# Designing a nanobody against a SPOR domain-containing protein

The target, a SPOR domain-containing protein: MTKYILVLYMCSMLSNNCPSSHYPGYQFETHTSCVEYGYRLAYGTFKNLEEMEEFEQEYIENSKIVVKFECKEINVPKPIVPPAKPKTNA

The starting nanobody, numbered sequentially along its chain: QVQLQESGGGLVQAGGSLRLSCAASGRTSGILDMAWFRQTPGKEREFVAAITLSDDYTLYADSVKGRLTISRGNAKNTVSLQMNVLKPDDTAVYYCAAARLQGLRVPTYWGQGTQVTVSS

Predicted structure:
Amino acid sequence: MTKYILVLYMCSMLSNNCPSSHYPGYQFETHTSCVEYGYRLAYGTFKNLEEMEEFEQEYIENSKIVVKFECKEINVPKPIVPPAKPKTNA
Amino acid sequence: QVQLQESGGGLVQAGGSLRLSCAASGRTSGILDMAWFRQTPGKEREFVAAITLSDDYTLYADSVKGRLTISRGNAKNTVSLQMNVLKPDDTAVYYCAAARLQGLRVPTYWGQGTQVTVSS
Repeated sequence: MTKYILVLYMCSMLSNNCPSSHYPGYQFETHTSCVEYGYRLAYGTFKNLEEMEEFEQEYIENSKIVVKFECKEINVPKPIVPPAKPKTNA
Repeated sequence: QVQLQESGGGLVQAGGSLRLSCAASGRTSGILDMAWFRQTPGKEREFVAAITLSDDYTLYADSVKGRLTISRGNAKNTVSLQMNVLKPDDTAVYYCAAARLQGLRVPTYWGQGTQVTVSS
């Protein structure tokens, strides 16, 4: 069955490199739901970069840091459980 | 750096309800979202629900939609999982997770888990 996974990247547009990524492990039923979560997570991530002591504002500005994401299609095997008797037989 | 403490697990009869809670402490600035996972013996850990901390957007696994509700708790960096119409198949150890920005990486922190047992 088709599912989608979210991959988060932190990129420098100065170098066009995305030196890190994050895969939160959630699976989405639709591409649209993945994209919606991705935008929200990316915005929140960027705002946290501005607030973290580990990054000076100059570094973020000079390196032209941007948070990007992808929603990748995957095929997930359906769960294999022993078939239960149909409920209609009860 | 981030400690997660779950509470609210226990024994309940099928059809009943429980409310799980998870509180994050320590270095909590930079937490991006929080989530619940569950695990039964012999199976891989299964995603249950997640919520973004910036704007409270929620995501649910199909297996729990309509029965379980994730929400922010009253205290900062606290999330809850309201569990209704519980079934024996919901029996598992429930883990709280938080993804926190640390440098250019986003490590995930895990709680120790809380047991939920649903008797028939």

All structures and effects on binding are computed estimates that have not been tested experimentally.

## 1. True or false: Y57G strengthens predicted binding.

False; predicted binding gets far weaker. The binder's Y57, in CDR2, hydrogen-bonds to the target's E36 and lies against its Y37 and R40. Glycine has no side chain to cover this helix, which probably explains the loss.

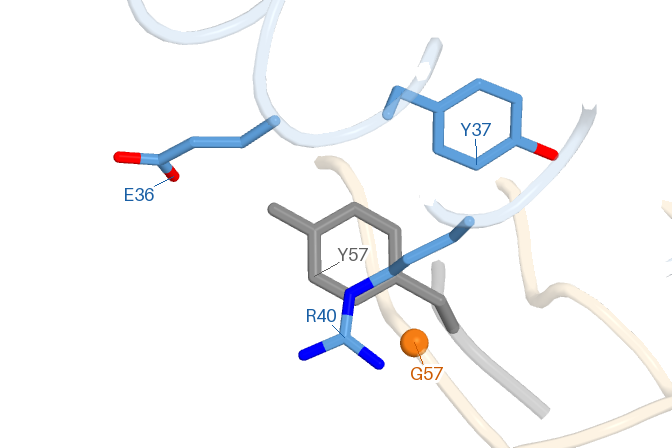
Y57G beside target E36, Y37 and R40, with the old side chain gray, the new one orange and target residues blue. Only one of the repeated predictions is pictured each time, with dashes for its possible hydrogen bonds; the discussion ignores those that don't recur across predictions.

## 2. Is the modeled interaction likely to be reinforced by L32F + L101F + V106A?

No, likely undermined, and badly. The phenylalanines in CDR1 and CDR3 both reach target L8, but both lose target N48, and F101 also leaves target L49. Position 106 remains peripheral. Rigid rings may fit less well than leucines, though no single replacement can be blamed.

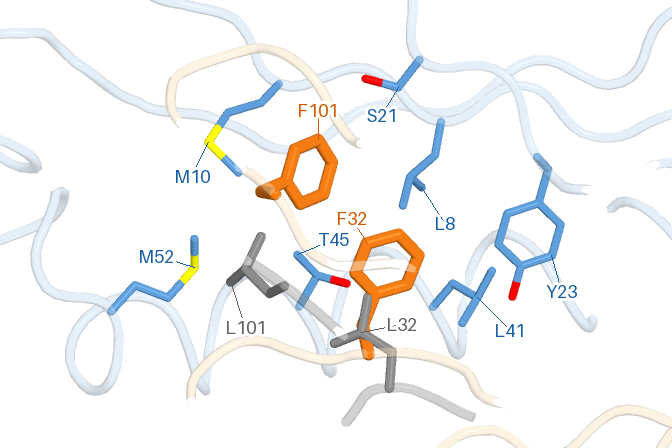
L32F and L101F among target L8, M10, Y23, L41, T45 and M52.

## 3. What does S54K + D55Y + L104Y do to predicted binding?

It impairs it greatly. In CDR2, K54 gains a salt bridge with target E51, while Y55 trades the one with target R40 for contact with target Y43. In CDR3, Y104 keeps the leucine's partners and adds hydrogen bonds to target S20 and Y59. Losing the R40 pairing is a plausible cost, but it is not isolated.

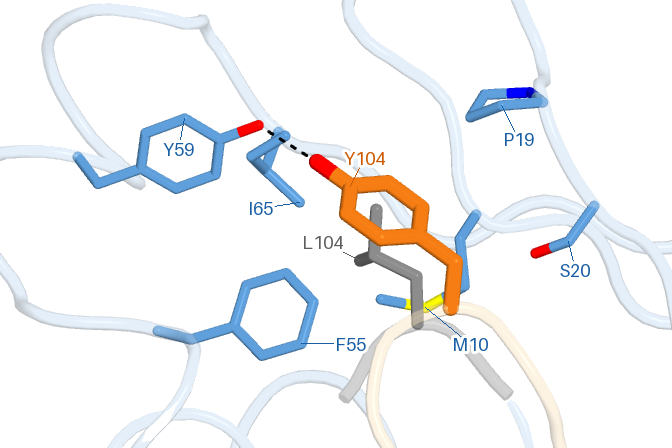
L104Y with target M10, P19, S20, F55 and Y59.

## 4. Could A50I + G103Y + T108H cost the binder some of its predicted grip?

Yes, the modeled grip loosens. I50 adds target Y37 to its contact with target Y26, and H108 settles against target H22 and P24. Y103 meets target F55 and Y59 but loses glycine's backbone hydrogen bond to target E54. The added contacts evidently do not compensate for what this candidate disturbs.

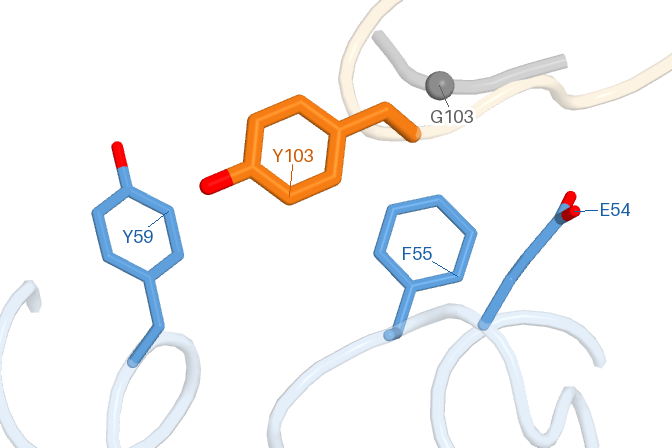
G103Y near target E54, F55 and Y59.

## 5. Is G103V alone likely to be harmful to predicted binding?

Yes, likely harmful. Valine touches target F55, but the backbone bond to target E54 disappears again. CDR3 may need a shape that glycine adopts easily and larger residues resist.

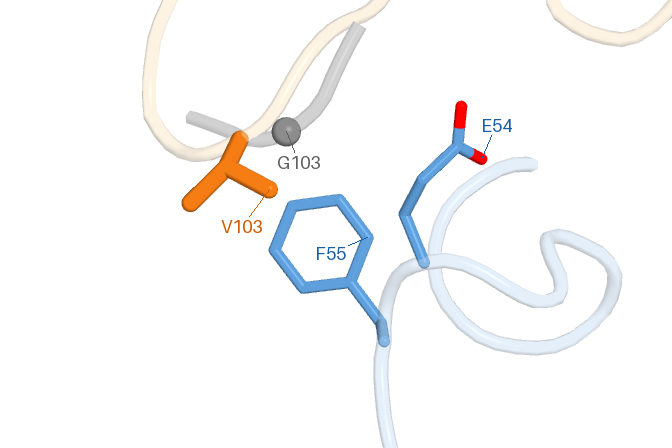
G103V beside target E54 and F55.

## 6. True or false: T108D strengthens predicted binding.

True, predicted binding improves, and this becomes the best design so far. In CDR3, the threonine only grazes target H22, and the aspartate only grazes target H22 and Y23. Elsewhere, binder D33 gains target L41 and binder L101 loses target M10. These contacts do not clearly explain the gain.

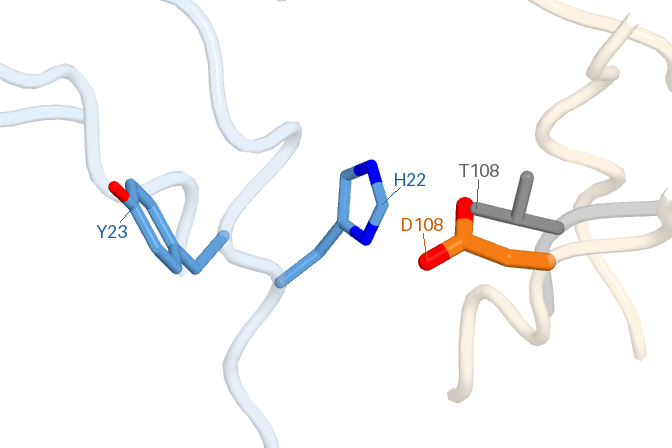
T108D near target H22 and Y23.

## 7. Is the modeled interaction likely to be reinforced by T52I?

Yes, likely reinforced, so I52 joins D108 in the best design so far. Threonine in CDR2 touches target Y37, while isoleucine also reaches target R40 and L41. A larger nonpolar side chain probably fills this helical surface better, even though binder R27 loses a salt bridge to target E54 and binder D33 loses target L41.

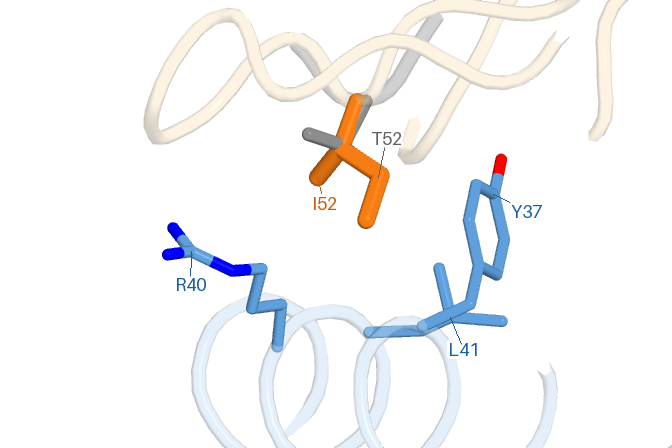
T52I against target Y37, R40 and L41.

## 8. What does Q102D do to predicted binding?

It leaves it about the same, and Q102 stays. Either side chain only brushes target M52 from CDR3. Binder G103 loses its bond to target E54 while binder R27 regains a salt bridge there, changes that may offset each other.

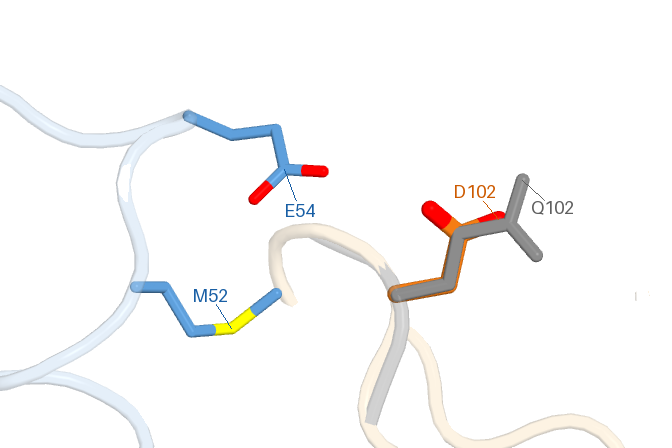
Q102D near target M52 and E54.

## 9. Could D33N + L101G + D108Y cost the binder some of its predicted grip?

Yes, the modeled grip loosens drastically, and the binder cannot be placed reliably. Beforehand, D33 hydrogen-bonds to target Y26 and Y37, L101 rests against target N48, L49 and M52, and D108 is peripheral. Removing the leucine's nonpolar bulk is a reasonable suspect, but there are no dependable new contacts to confirm it.

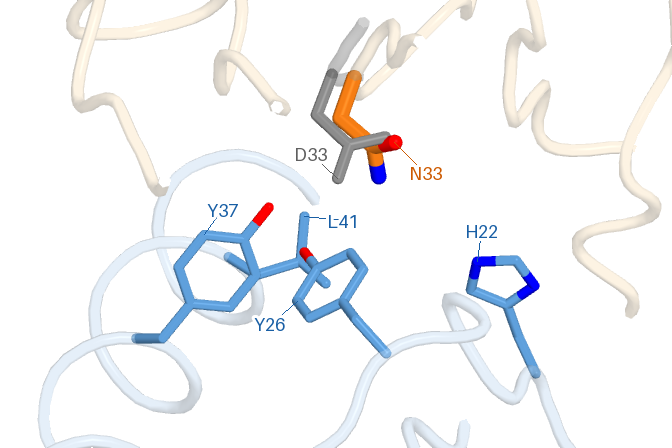
D33N with target H22, Y26, Y37 and L41.

## 10. Is Y57E + Q102L + D108H likely to be harmful to predicted binding?

Yes, likely harmful. E57 forms a salt bridge with target R40 but gives up the tyrosine's contacts with target E36 and Y37. L102 finds no steady partner, and H108 meets target Y23 and P24. CDR3 also loses backbone hydrogen bonds to target S20 and H22. A charge pair may be a poor substitute for the ring, though the other replacements could contribute.

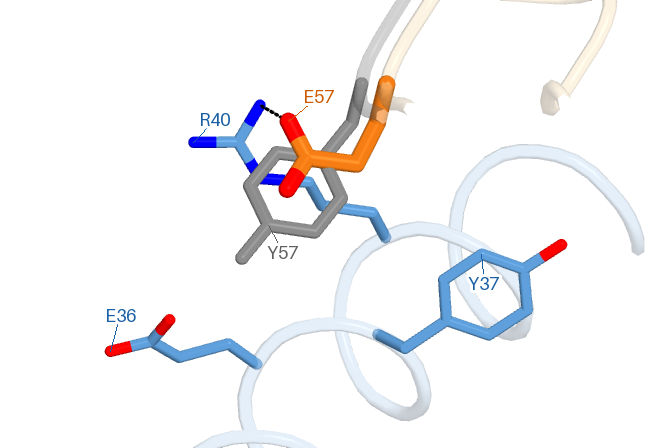
Y57E beside target E36, Y37 and R40.

## 11. True or false: D33T strengthens predicted binding.

False; predicted binding is essentially unchanged, and D33 stays for now. Threonine loses the hydrogen bonds from CDR1 to target Y26 and Y37, keeping only light contact. Those bonds may do little more than repay the cost of taking a charged group out of water.

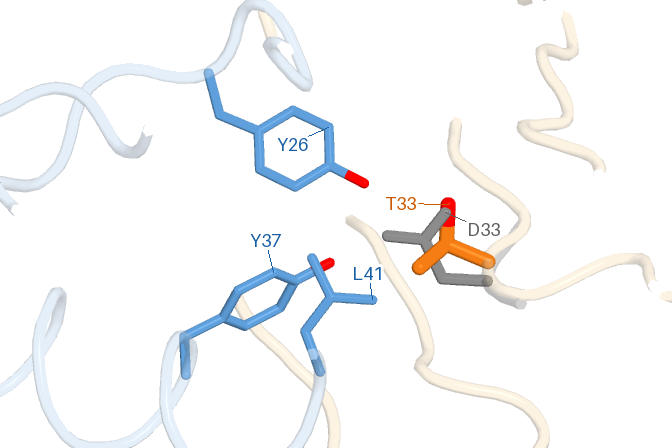
D33T near target Y26, Y37 and L41.

## 12. Is the modeled interaction likely to be reinforced by D56S?

No, likely left as is, and the replacement is not kept. Neither side chain at this CDR2 position steadily touches the target, which fits the neutral result.

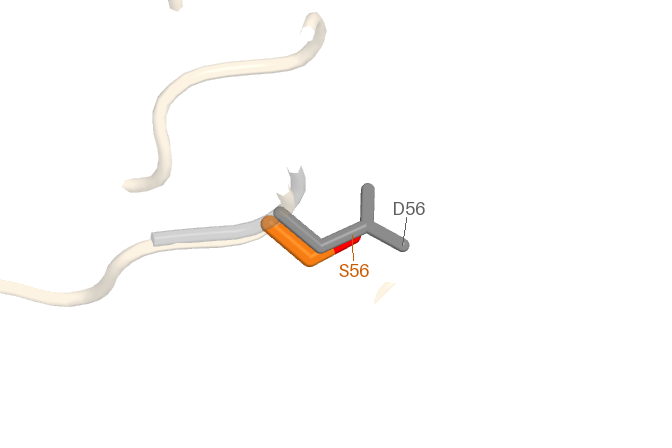
D56S, with no target residue close enough to draw.

## 13. What does S54Y do to predicted binding?

It makes little difference, so S54 stays. Serine hardly reaches target R40 and G44, whereas tyrosine lies against target Y43, G44 and K47. The extra contact may be too exposed to add much.

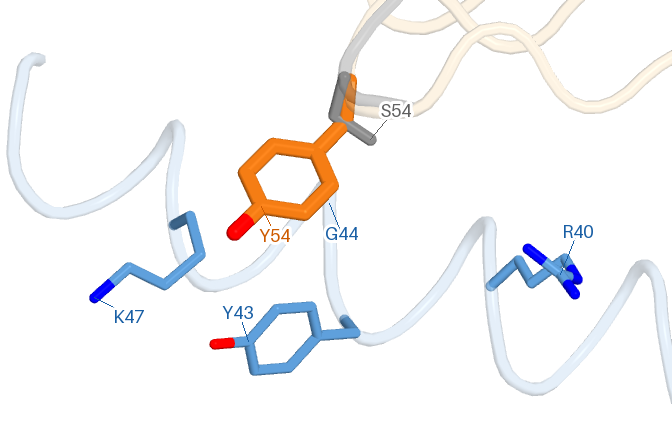
S54Y beside target R40, Y43, G44 and K47.

## 14. Could G30F + D33T + L53M cost the binder some of its predicted grip?

No, the modeled grip tightens, and all three replacements enter the best design so far. Where glycine in CDR1 only skims target N48, F30 covers target N48, E51 and M52. T33 again gives up its predecessor's hydrogen bonds, and position 53 still has no steady partner. Since D33T alone is neutral, the new ring is the likeliest contributor, although it is not tested separately.

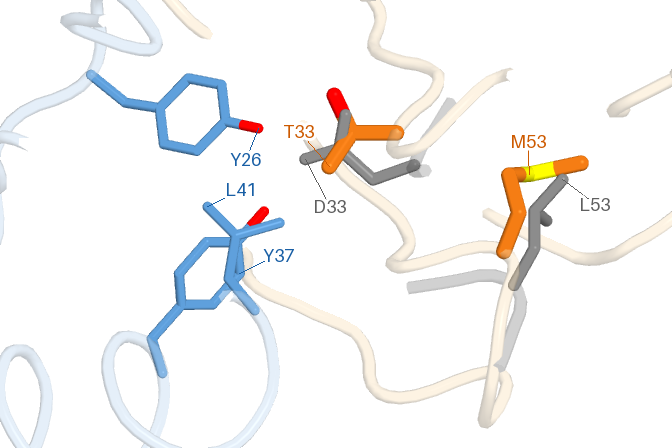
D33T and L53M, with target Y26, Y37 and L41.

## 15. Is L32W + G103R + R105W likely to be harmful to predicted binding?

Yes, likely very harmful, and no reliable complex emerges. The candidate enlarges L32, which sits against target T45 and N48, and replaces R105, which lightly touches target S20. It also removes the glycine that bonds to target E54. Crowding or altered loop shape could be responsible.

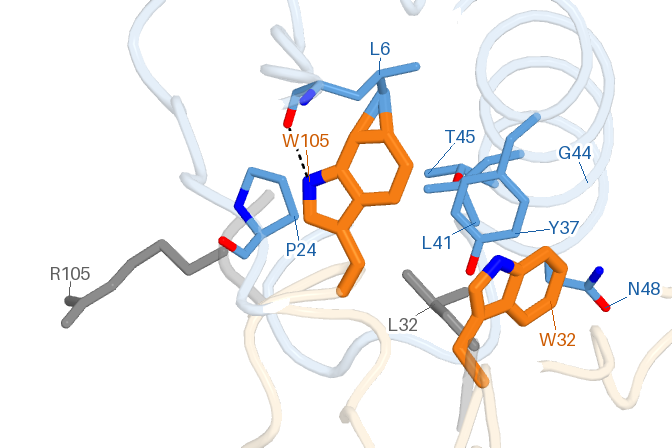
L32W and R105W with target P24, Y37, L41, T45 and N48.

## 16. True or false: F30D + A35V + D108E strengthens predicted binding.

False; predicted binding gets much weaker, and the binder shifts. D30 largely loses the ring's contacts and brings negative charge near target E51. V35 reaches target Y26, which the alanine no longer steadily touches, and E108 loses the faint contact with target H22. Binder L101 leaves target N48 and L49, and binder L104 leaves target M10. Lost packing at 30 and added bulk at 35 may both matter.

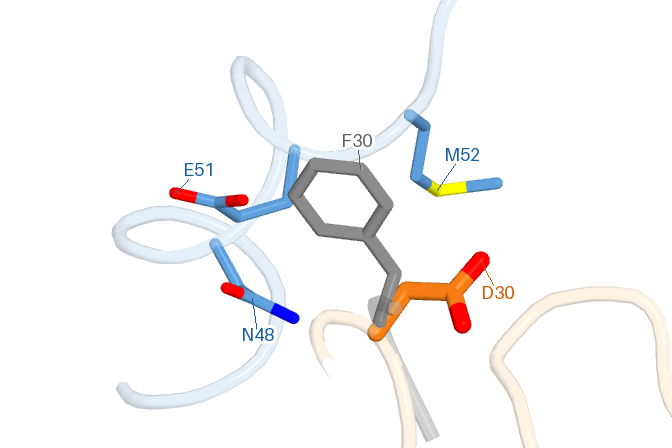
F30D near target N48, E51 and M52.

## 17. Is the modeled interaction likely to be reinforced by R105L?

No, likely undermined severely, with the binder's placement left uncertain. The arginine only grazes target S20, so its contacts do not explain this. It may support the shape of CDR3 or supply useful charge.

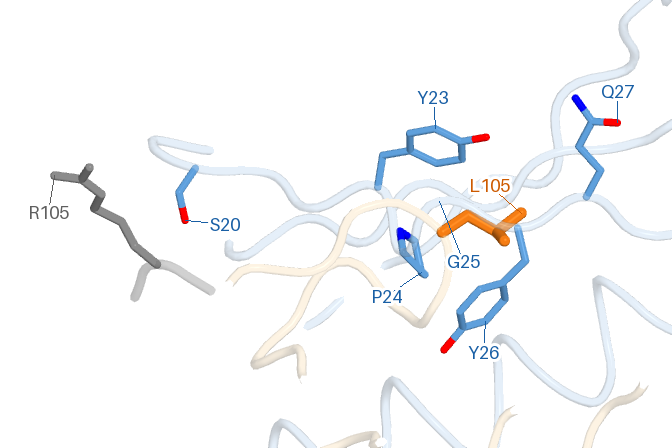
R105L laid onto the earlier design's pose, near target S20, Y23, P24 and Y26.

## 18. What does A35L do to predicted binding?

It impairs it sharply, leaving no trustworthy bound arrangement. A35 has no steady target contact but lies near target Y26. Leucine may crowd that ring or the binder's own neighboring residues, consistent with the earlier candidate containing A35V.

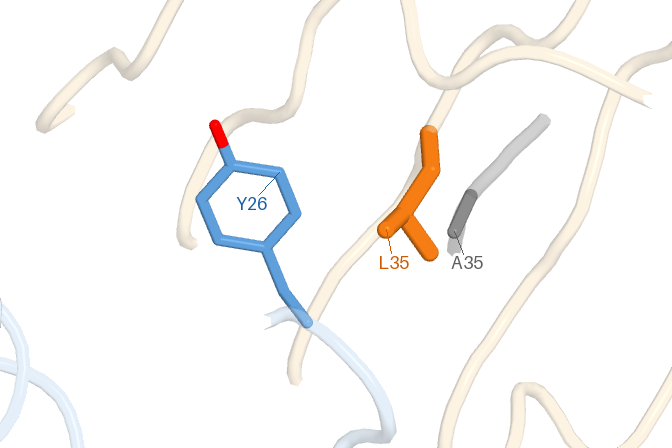
A35L beside target Y26.

## What does this target want from a binder?

The best design overall carries G30F + D33T + T52I + L53M + T108D. It is predicted to bind far better than the start, with a confidently modeled interface.

Its sequence is: QVQLQESGGGLVQAGGSLRLSCAASGRTSFILTMAWFRQTPGKEREFVAAIIMSDDYTLYADSVKGRLTISRGNAKNTVSLQMNVLKPDDTAVYYCAAARLQGLRVPDYWGQGTQVTVSS

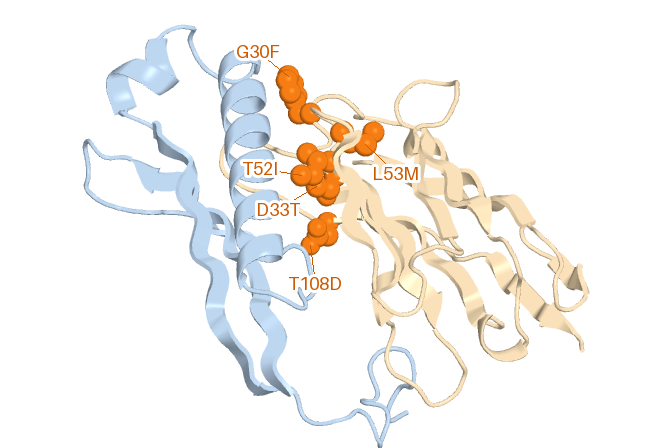
The whole final complex, with the target pale blue, the binder pale orange and side chains that differ from the start as orange spheres.

The predictions favor nonpolar and aromatic coverage of the target's helices. Binder I52 and Y57 cover target Y37 and R40, with the acidic binder D55 pairing with R40. Binder F30, L32 and L101 surround target N48, and binder F47, A50 and L59 meet target Y26. In CDR3, L104 lies against target M10, L49 and F55, while backbone hydrogen bonds from 103, 104 and 106 reach target E54, S20 and H22.

On the binder, the predictions also favor a small residue at 35, glycine at 103, arginine at 105 and aspartate at 108, though none makes extensive side-chain contact. They tolerate the single replacements tried at 33, 54, 56 and 102. They argue against removing the ring at 57 or adding bulk at 35 or 103 and, less certainly, against replacing the leucines at 32 and 101 or the aspartate at 55.